# Mutating a minibinder against a Nif11 domain-containing protein

The target is a Nif11 domain-containing protein from Gloeobacter.

Target sequence: MATEALKGSELIDCAKANADLGMQVACERCGYGRDEALFFSELKRACAAIGIELEDFDELVIDSRRGIVDEGVEIAPDSTARL

Starting binder: SLEYIKKARILRIIDLLVRIEGRRNPNLKGVLRLIKRIARNNPVDDLVEVLRAEAEKYPPEARKLFDKAISIVRLVRAQ

Folding the sequences together gives this model.
């Protein structure tokens, strides 16, 4: 029998927990198998229910993968080269 | 036990709210950090009331963020 597809806050939690492993892995672990389109559609719905407009799956990825480019670092040669 | 599990889920989803809204509204990052601190430092049963009371101190744009945090708390508590 198929793994039950998560909904609501459980889906958000699972997707966030697995986001760093990539959308494909998160999709499978959240119970959507290989159906990434349905997975993301349901994830957007779950986020919208609590007022979060999720535009892209990469918004779930933790800061360690994105901090080089986005939040804490403007492309500065002396502080980010070693990450 | 059940309270601890719900608290942890609330904090993880609020962390998502903080990250997404902080990127979109950088001028509200201070408010978002406050919301995260309130969620971390108060019992689940108090969160809606504490968040509402704090929201009263802010103009509408920031109040929207408190409302989203309240929605997260309510959703997790209902499950």

All structures and outcomes here come from comparing computational predictions, not from measurement.

## Q79T

Problem: The binder's last residue, Gln79, hydrogen-bonds to target Ser9. What does the shorter threonine do?

Solution: Computed binding holds steady, and the starting design remains the incumbent. Thr79 only grazes Ser9, suggesting that the bond matters little in this design.

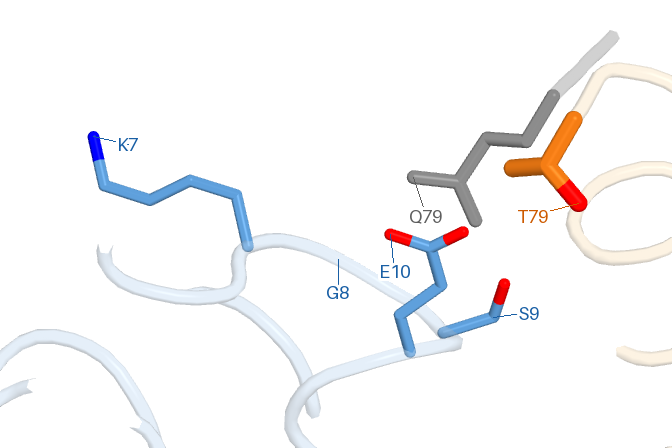
Q79T near target Lys7 to Glu10, with the old side chain gray, the new one orange and target residues blue. The close-ups each come from a single predicted structure, whose polar contacts are dashed; the description keeps to bonds found in a majority of the models.

## I5R/L75M

Problem: Ile5 in binder helix 1 has no lasting contact, while Leu75 in helix 4 rests against target Ser9 and Ile50. How do arginine and methionine compare?

Solution: Predicted affinity increases greatly, making this the incumbent. Met75 keeps both contacts and adds target Gly8, while Arg5 finds no steady partner. Flexible methionine may fit this surface better, though neither mutation is tested alone.

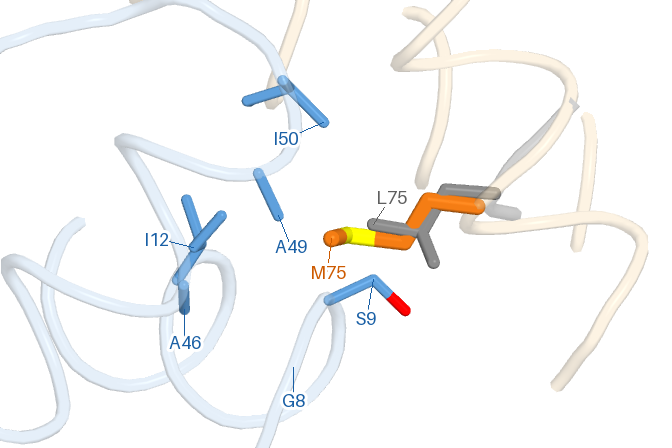
L75M among target Gly8, Ser9, Ala49 and Ile50.

## A53E

Problem: Ala53 in binder helix 3 has no regular contact with the target. Does a negative charge here matter?

Solution: The design ties in silico, so the incumbent stays. Glu53 does not engage the target either, which probably explains the tie.

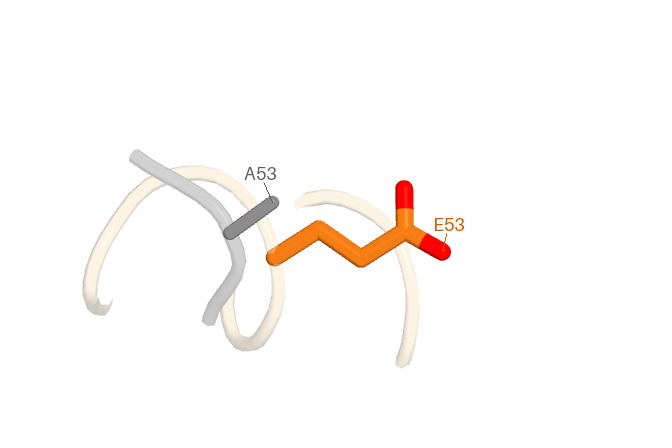
A53E, with no target residue close enough to draw.

## Q79N

Problem: In the incumbent, Gln79 lies against target Ser9 and hydrogen-bonds to its side chain and backbone. What happens with asparagine, one carbon shorter?

Solution: Computed binding goes down. Asn79 makes no lasting contact, and the binder shifts. Shorter reach may be responsible, although threonine is tolerated in the starting design, where Gln79 is less engaged.

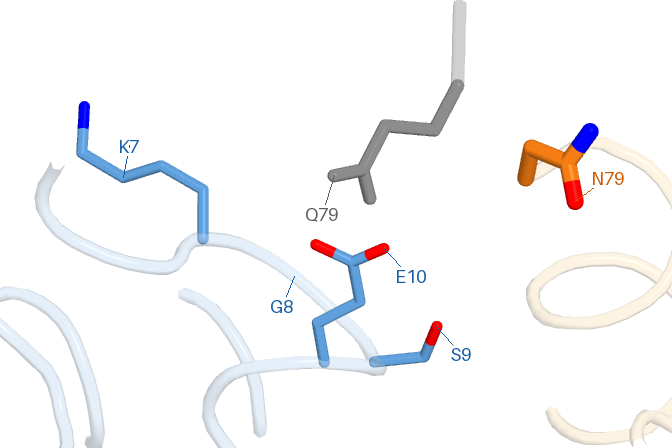
Q79N beside target Lys7, Gly8, Ser9 and Glu10.

## D15Y

Problem: Asp15 in binder helix 1 forms a salt bridge with target Lys16. How does tyrosine fare?

Solution: It underperforms badly in silico, and the binder cannot be placed reliably. The bulky ring, the lost charge or both may be responsible.

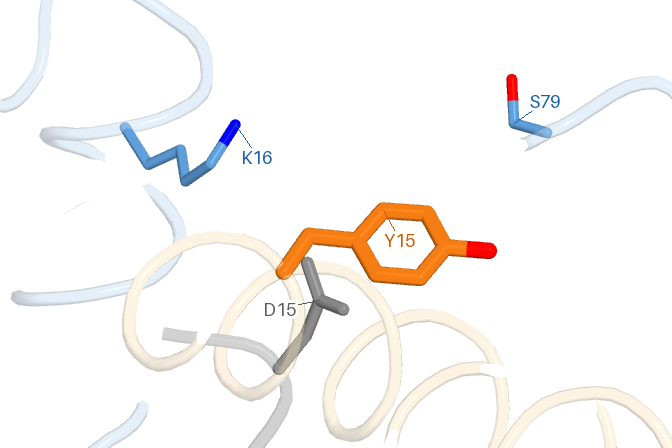
D15Y with target Lys16 and Ser79.

## L16I/R24E

Problem: In binder helix 1, Leu16 touches target Lys16 and Leu60, while Arg24 hydrogen-bonds to the target's Glu53 backbone and pairs with its Glu59. What follows from isoleucine and a reversed charge?

Solution: Predicted affinity decreases sharply. Ile16 keeps its partners, but Glu24 has none, and binder Ile20 loses target Ile52. Repulsion from the target's glutamates is plausible, though isoleucine's branching could contribute.

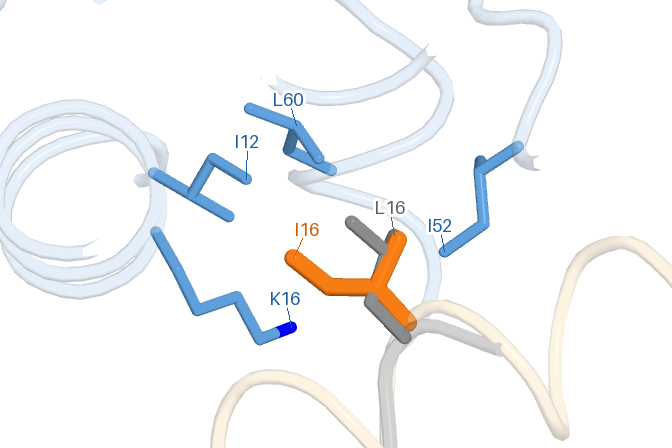
L16I near target Ile12, Lys16, Ile52 and Leu60, with the old binder laid onto the new pose.

## K68L/S71T

Problem: In binder helix 4, Lys68 hydrogen-bonds to the backbone of target Gly51, and Ser71 meets target Ile50. What do leucine and threonine bring?

Solution: Computed binding goes down steeply, with no dependable arrangement of the complex. Leucine's side chain cannot donate that bond, and threonine may crowd Ile50; either could explain the drop.

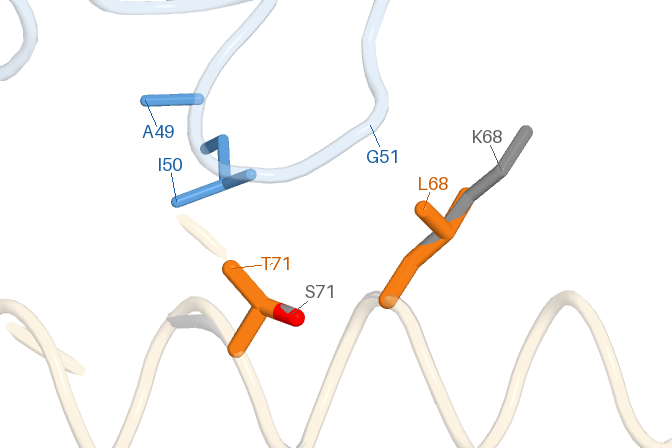
K68L/S71T laid onto the earlier pose, beside target Ala49, Ile50 and Gly51.

## R24A/S71W

Problem: Binder Arg24 engages target Glu53 and Glu59, and binder Ser71 touches target Ile50. What if the first shrinks to alanine and the second grows to tryptophan?

Solution: The design greatly underperforms the incumbent in silico. Its placement is uncertain, perhaps because a salt bridge disappears or because tryptophan lacks room.

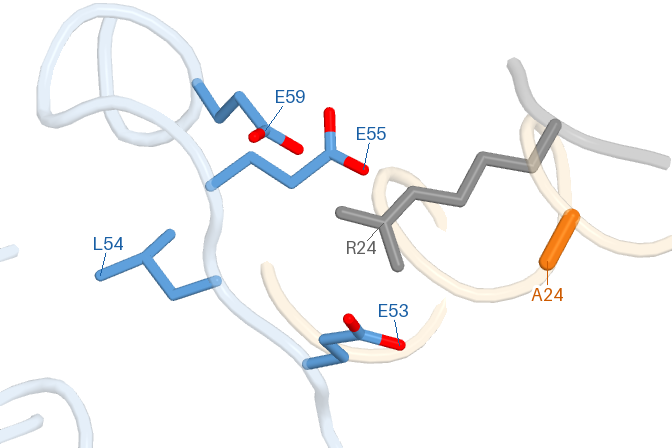
R24A near target Glu53, Leu54, Glu55 and Glu59.

## I13L/R19E

Problem: In binder helix 1, Ile13 sits against target Ser9 and Ile12, while Arg19 skims target Glu59 and Val61 to Asp63. How do leucine and glutamate perform?

Solution: Predicted affinity decreases substantially. Leu13 keeps only Ile12, Glu19 touches target Ile62, and binder Asp15 loses its salt bridge. Looser packing and an acid placed near target acids may both hurt.

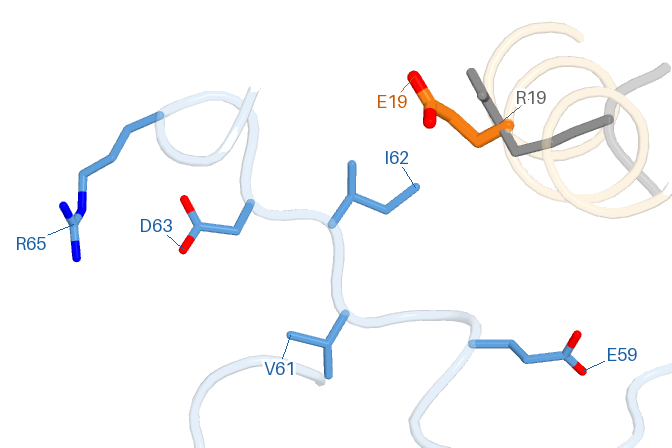
R19E beside target Glu59, Ile62 and Asp63.

## R19Y/I72E

Problem: Binder Arg19 only brushes the target, whereas Ile72 in helix 4 leans on target Ile50. What comes of tyrosine and glutamate?

Solution: Computed binding goes far down, and no trustworthy pose emerges. Pressing a charge against nonpolar Ile50 is probably costly, but tyrosine's share is unknown.

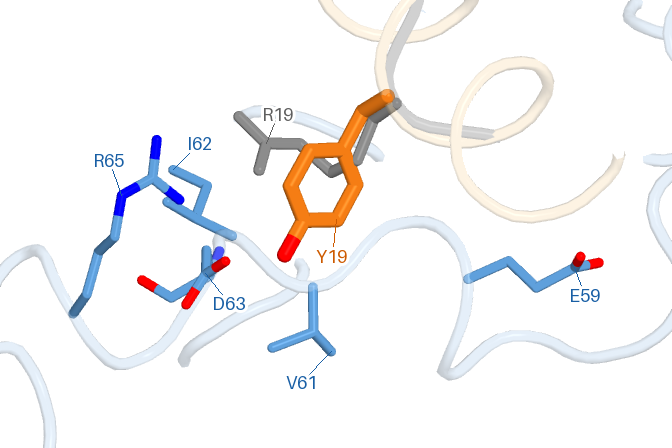
R19Y laid onto the earlier pose, near target Glu59, Val61, Ile62 and Asp63.

## L16Q/I20L

Problem: Binder Leu16 contacts target Lys16 and Leu60; Ile20, a helical turn later, contacts target Ile52 and Glu59. What is the effect of glutamine and leucine?

Solution: The pair underperforms heavily in silico, leaving the binder's position unresolved. Polar glutamine likely suits this greasy patch poorly, though the altered shape at position 20 may also count.

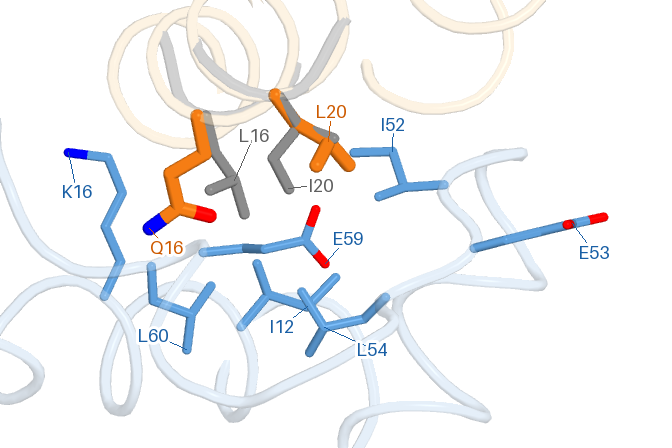
L16Q/I20L laid onto the earlier pose, with target Lys16, Ile52, Glu59 and Leu60.

## R19Q/E49R

Problem: Binder Arg19 lies loosely by target Glu59 and Val61 to Asp63, and Glu49 in binder helix 3 has no steady target partner. What do glutamine and arginine change?

Solution: Predicted affinity increases, and this design becomes the incumbent. Gln19 hydrogen-bonds to target Lys16 and the backbones of Glu59, Leu60 and Val61, and touches Ile62. Arg49 stays unengaged, and binder Asp15 loses its bridge to Lys16. The amide's bonds probably outweigh that loss, although the two mutations are not separated.

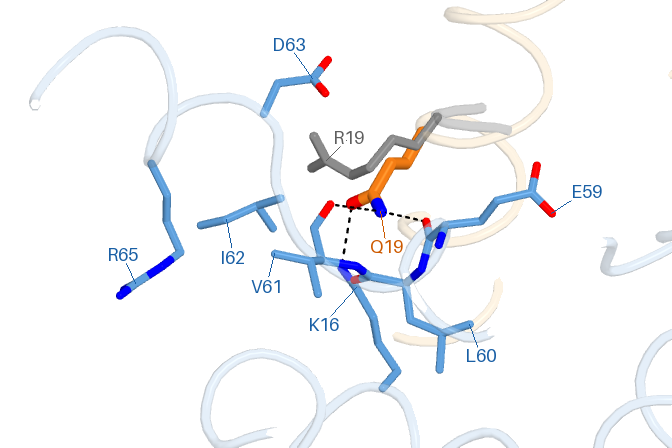
R19Q among target Lys16, Glu59, Leu60, Val61 and Ile62.

## R12V/V76A

Problem: Arg12 in binder helix 1 forms a salt bridge with target Asp13, and Val76 in helix 4 grazes target Ser9. How do smaller side chains fare?

Solution: Computed binding goes down markedly. Val12 touches target Lys16 instead, Ala76 has no stable contact, and binder Arg23 loses its bridge to target Asp63. The missing charge pairs are a likely cause.

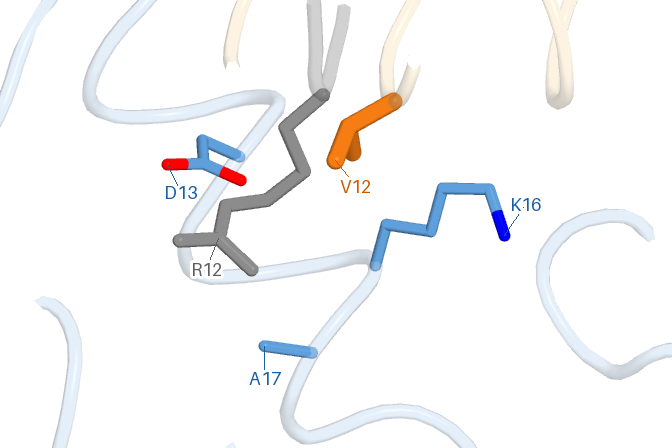
R12V with target Asp13, Lys16 and Ala17.

## I20W

Problem: Binder Ile20 rests on target Ile52 and Glu59. What does the much larger tryptophan do?

Solution: It outperforms the incumbent in silico and is carried forward. Trp20 covers target Ile52 and Glu53, and binder Leu16 now reaches Ile52 too. Broader nonpolar packing seems to compensate for the hydrogen bonds that binder Gln19 and Arg24 lose to the target's Leu60 and Glu53 backbones.

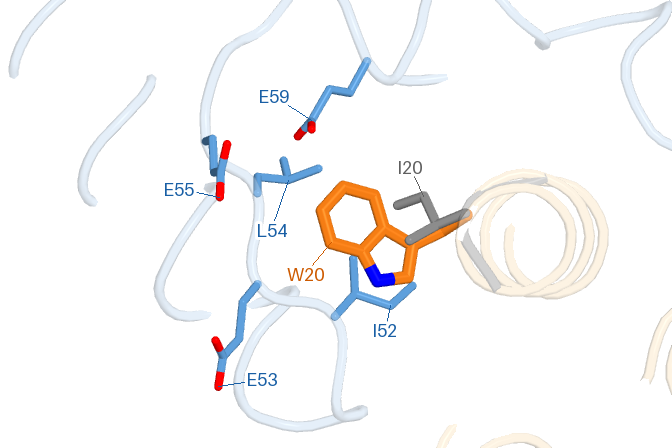
I20W near target Ile52, Glu53 and Glu59, with the old binder laid onto the new pose.

## I13V/K68H

Problem: Binder Ile13 now touches target Ser9, Ile12 and Asp13, while binder Lys68 bonds to the target's Gly51 backbone. How do valine and histidine compare?

Solution: Predicted affinity decreases by a wide margin. Val13 retains only Ile12, and His68 meets target Ile50 and Gly51 without the hydrogen bond. Both replacements may be too short.

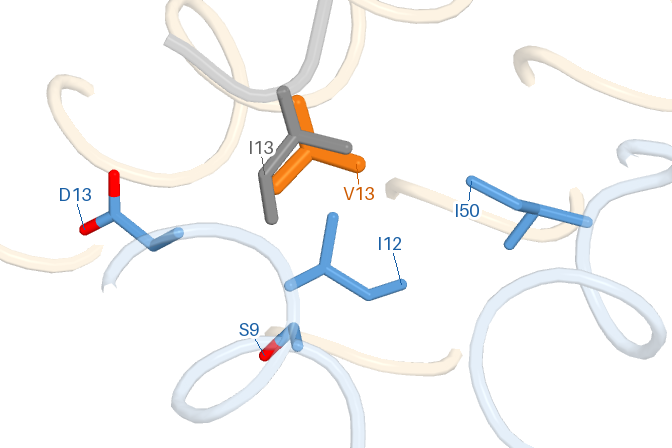
I13V beside target Ser9, Ile12, Asp13 and Ile50.

## V76N

Problem: Binder Val76 makes only glancing contact with target Ser9. What happens with polar asparagine?

Solution: In silico, the design underperforms severely. Asn76 hydrogen-bonds to Ser9, but binder Arg12 loses target Lys16 and Ala17, and binder Gln19 loses its bond to the target's Glu59 backbone. The new bond may come at the cost of how helix 1 sits.

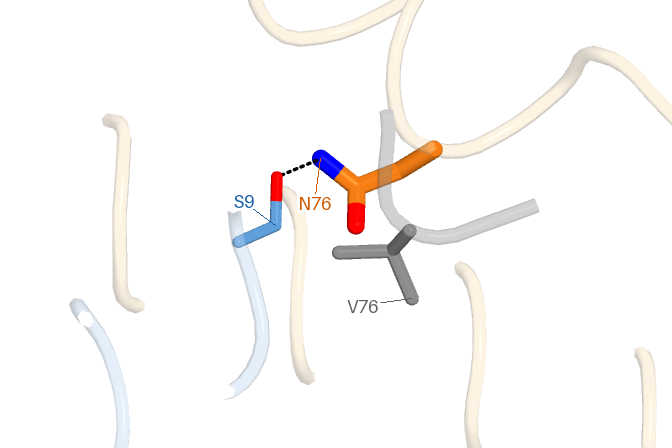
V76N next to target Ser9.

## What this target wants from a binder

The best design carries I5R/R19Q/I20W/E49R/L75M and far outperforms the start in silico.

Final sequence: SLEYRKKARILRIIDLLVQWEGRRNPNLKGVLRLIKRIARNNPVDDLVRVLRAEAEKYPPEARKLFDKAISIVRMVRAQ

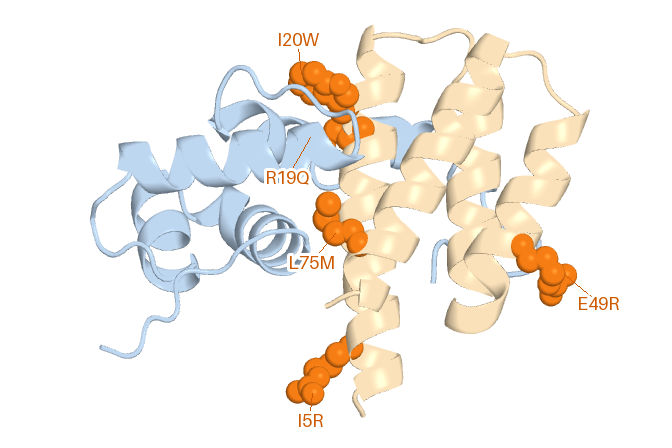
The final complex, with the target pale blue, the binder pale orange and the mutated side chains as orange spheres.

In binder helix 1, the predictions favor nonpolar Ile13, Leu16, Leu17 and a large Trp20 over target Ile12, Ile52 and Leu60. Around them, binder Arg9 and Arg12 pair with target Asp13, binder Arg23 pairs with target Asp63, and a neutral amide at position 19 bonds to target Lys16 and the Glu59 backbone.

In helix 4, they favor Lys68 reaching the target's Gly51 backbone, with small Ser71 and nonpolar Ile72 and Met75 around target Ile50. Just beyond, binder Gln79 bonds to the backbone around target Ser9.

Designs score poorly when they put polar groups at binder positions 16 or 72, acids at 19 or 24, bulk at 71, or shorter residues at 12, 13 or 68, though these lessons all come from paired mutations. Singly, D15Y, V76N and Q79N each lower predicted affinity, and V76N shows that an added hydrogen bond need not improve the modelled interface.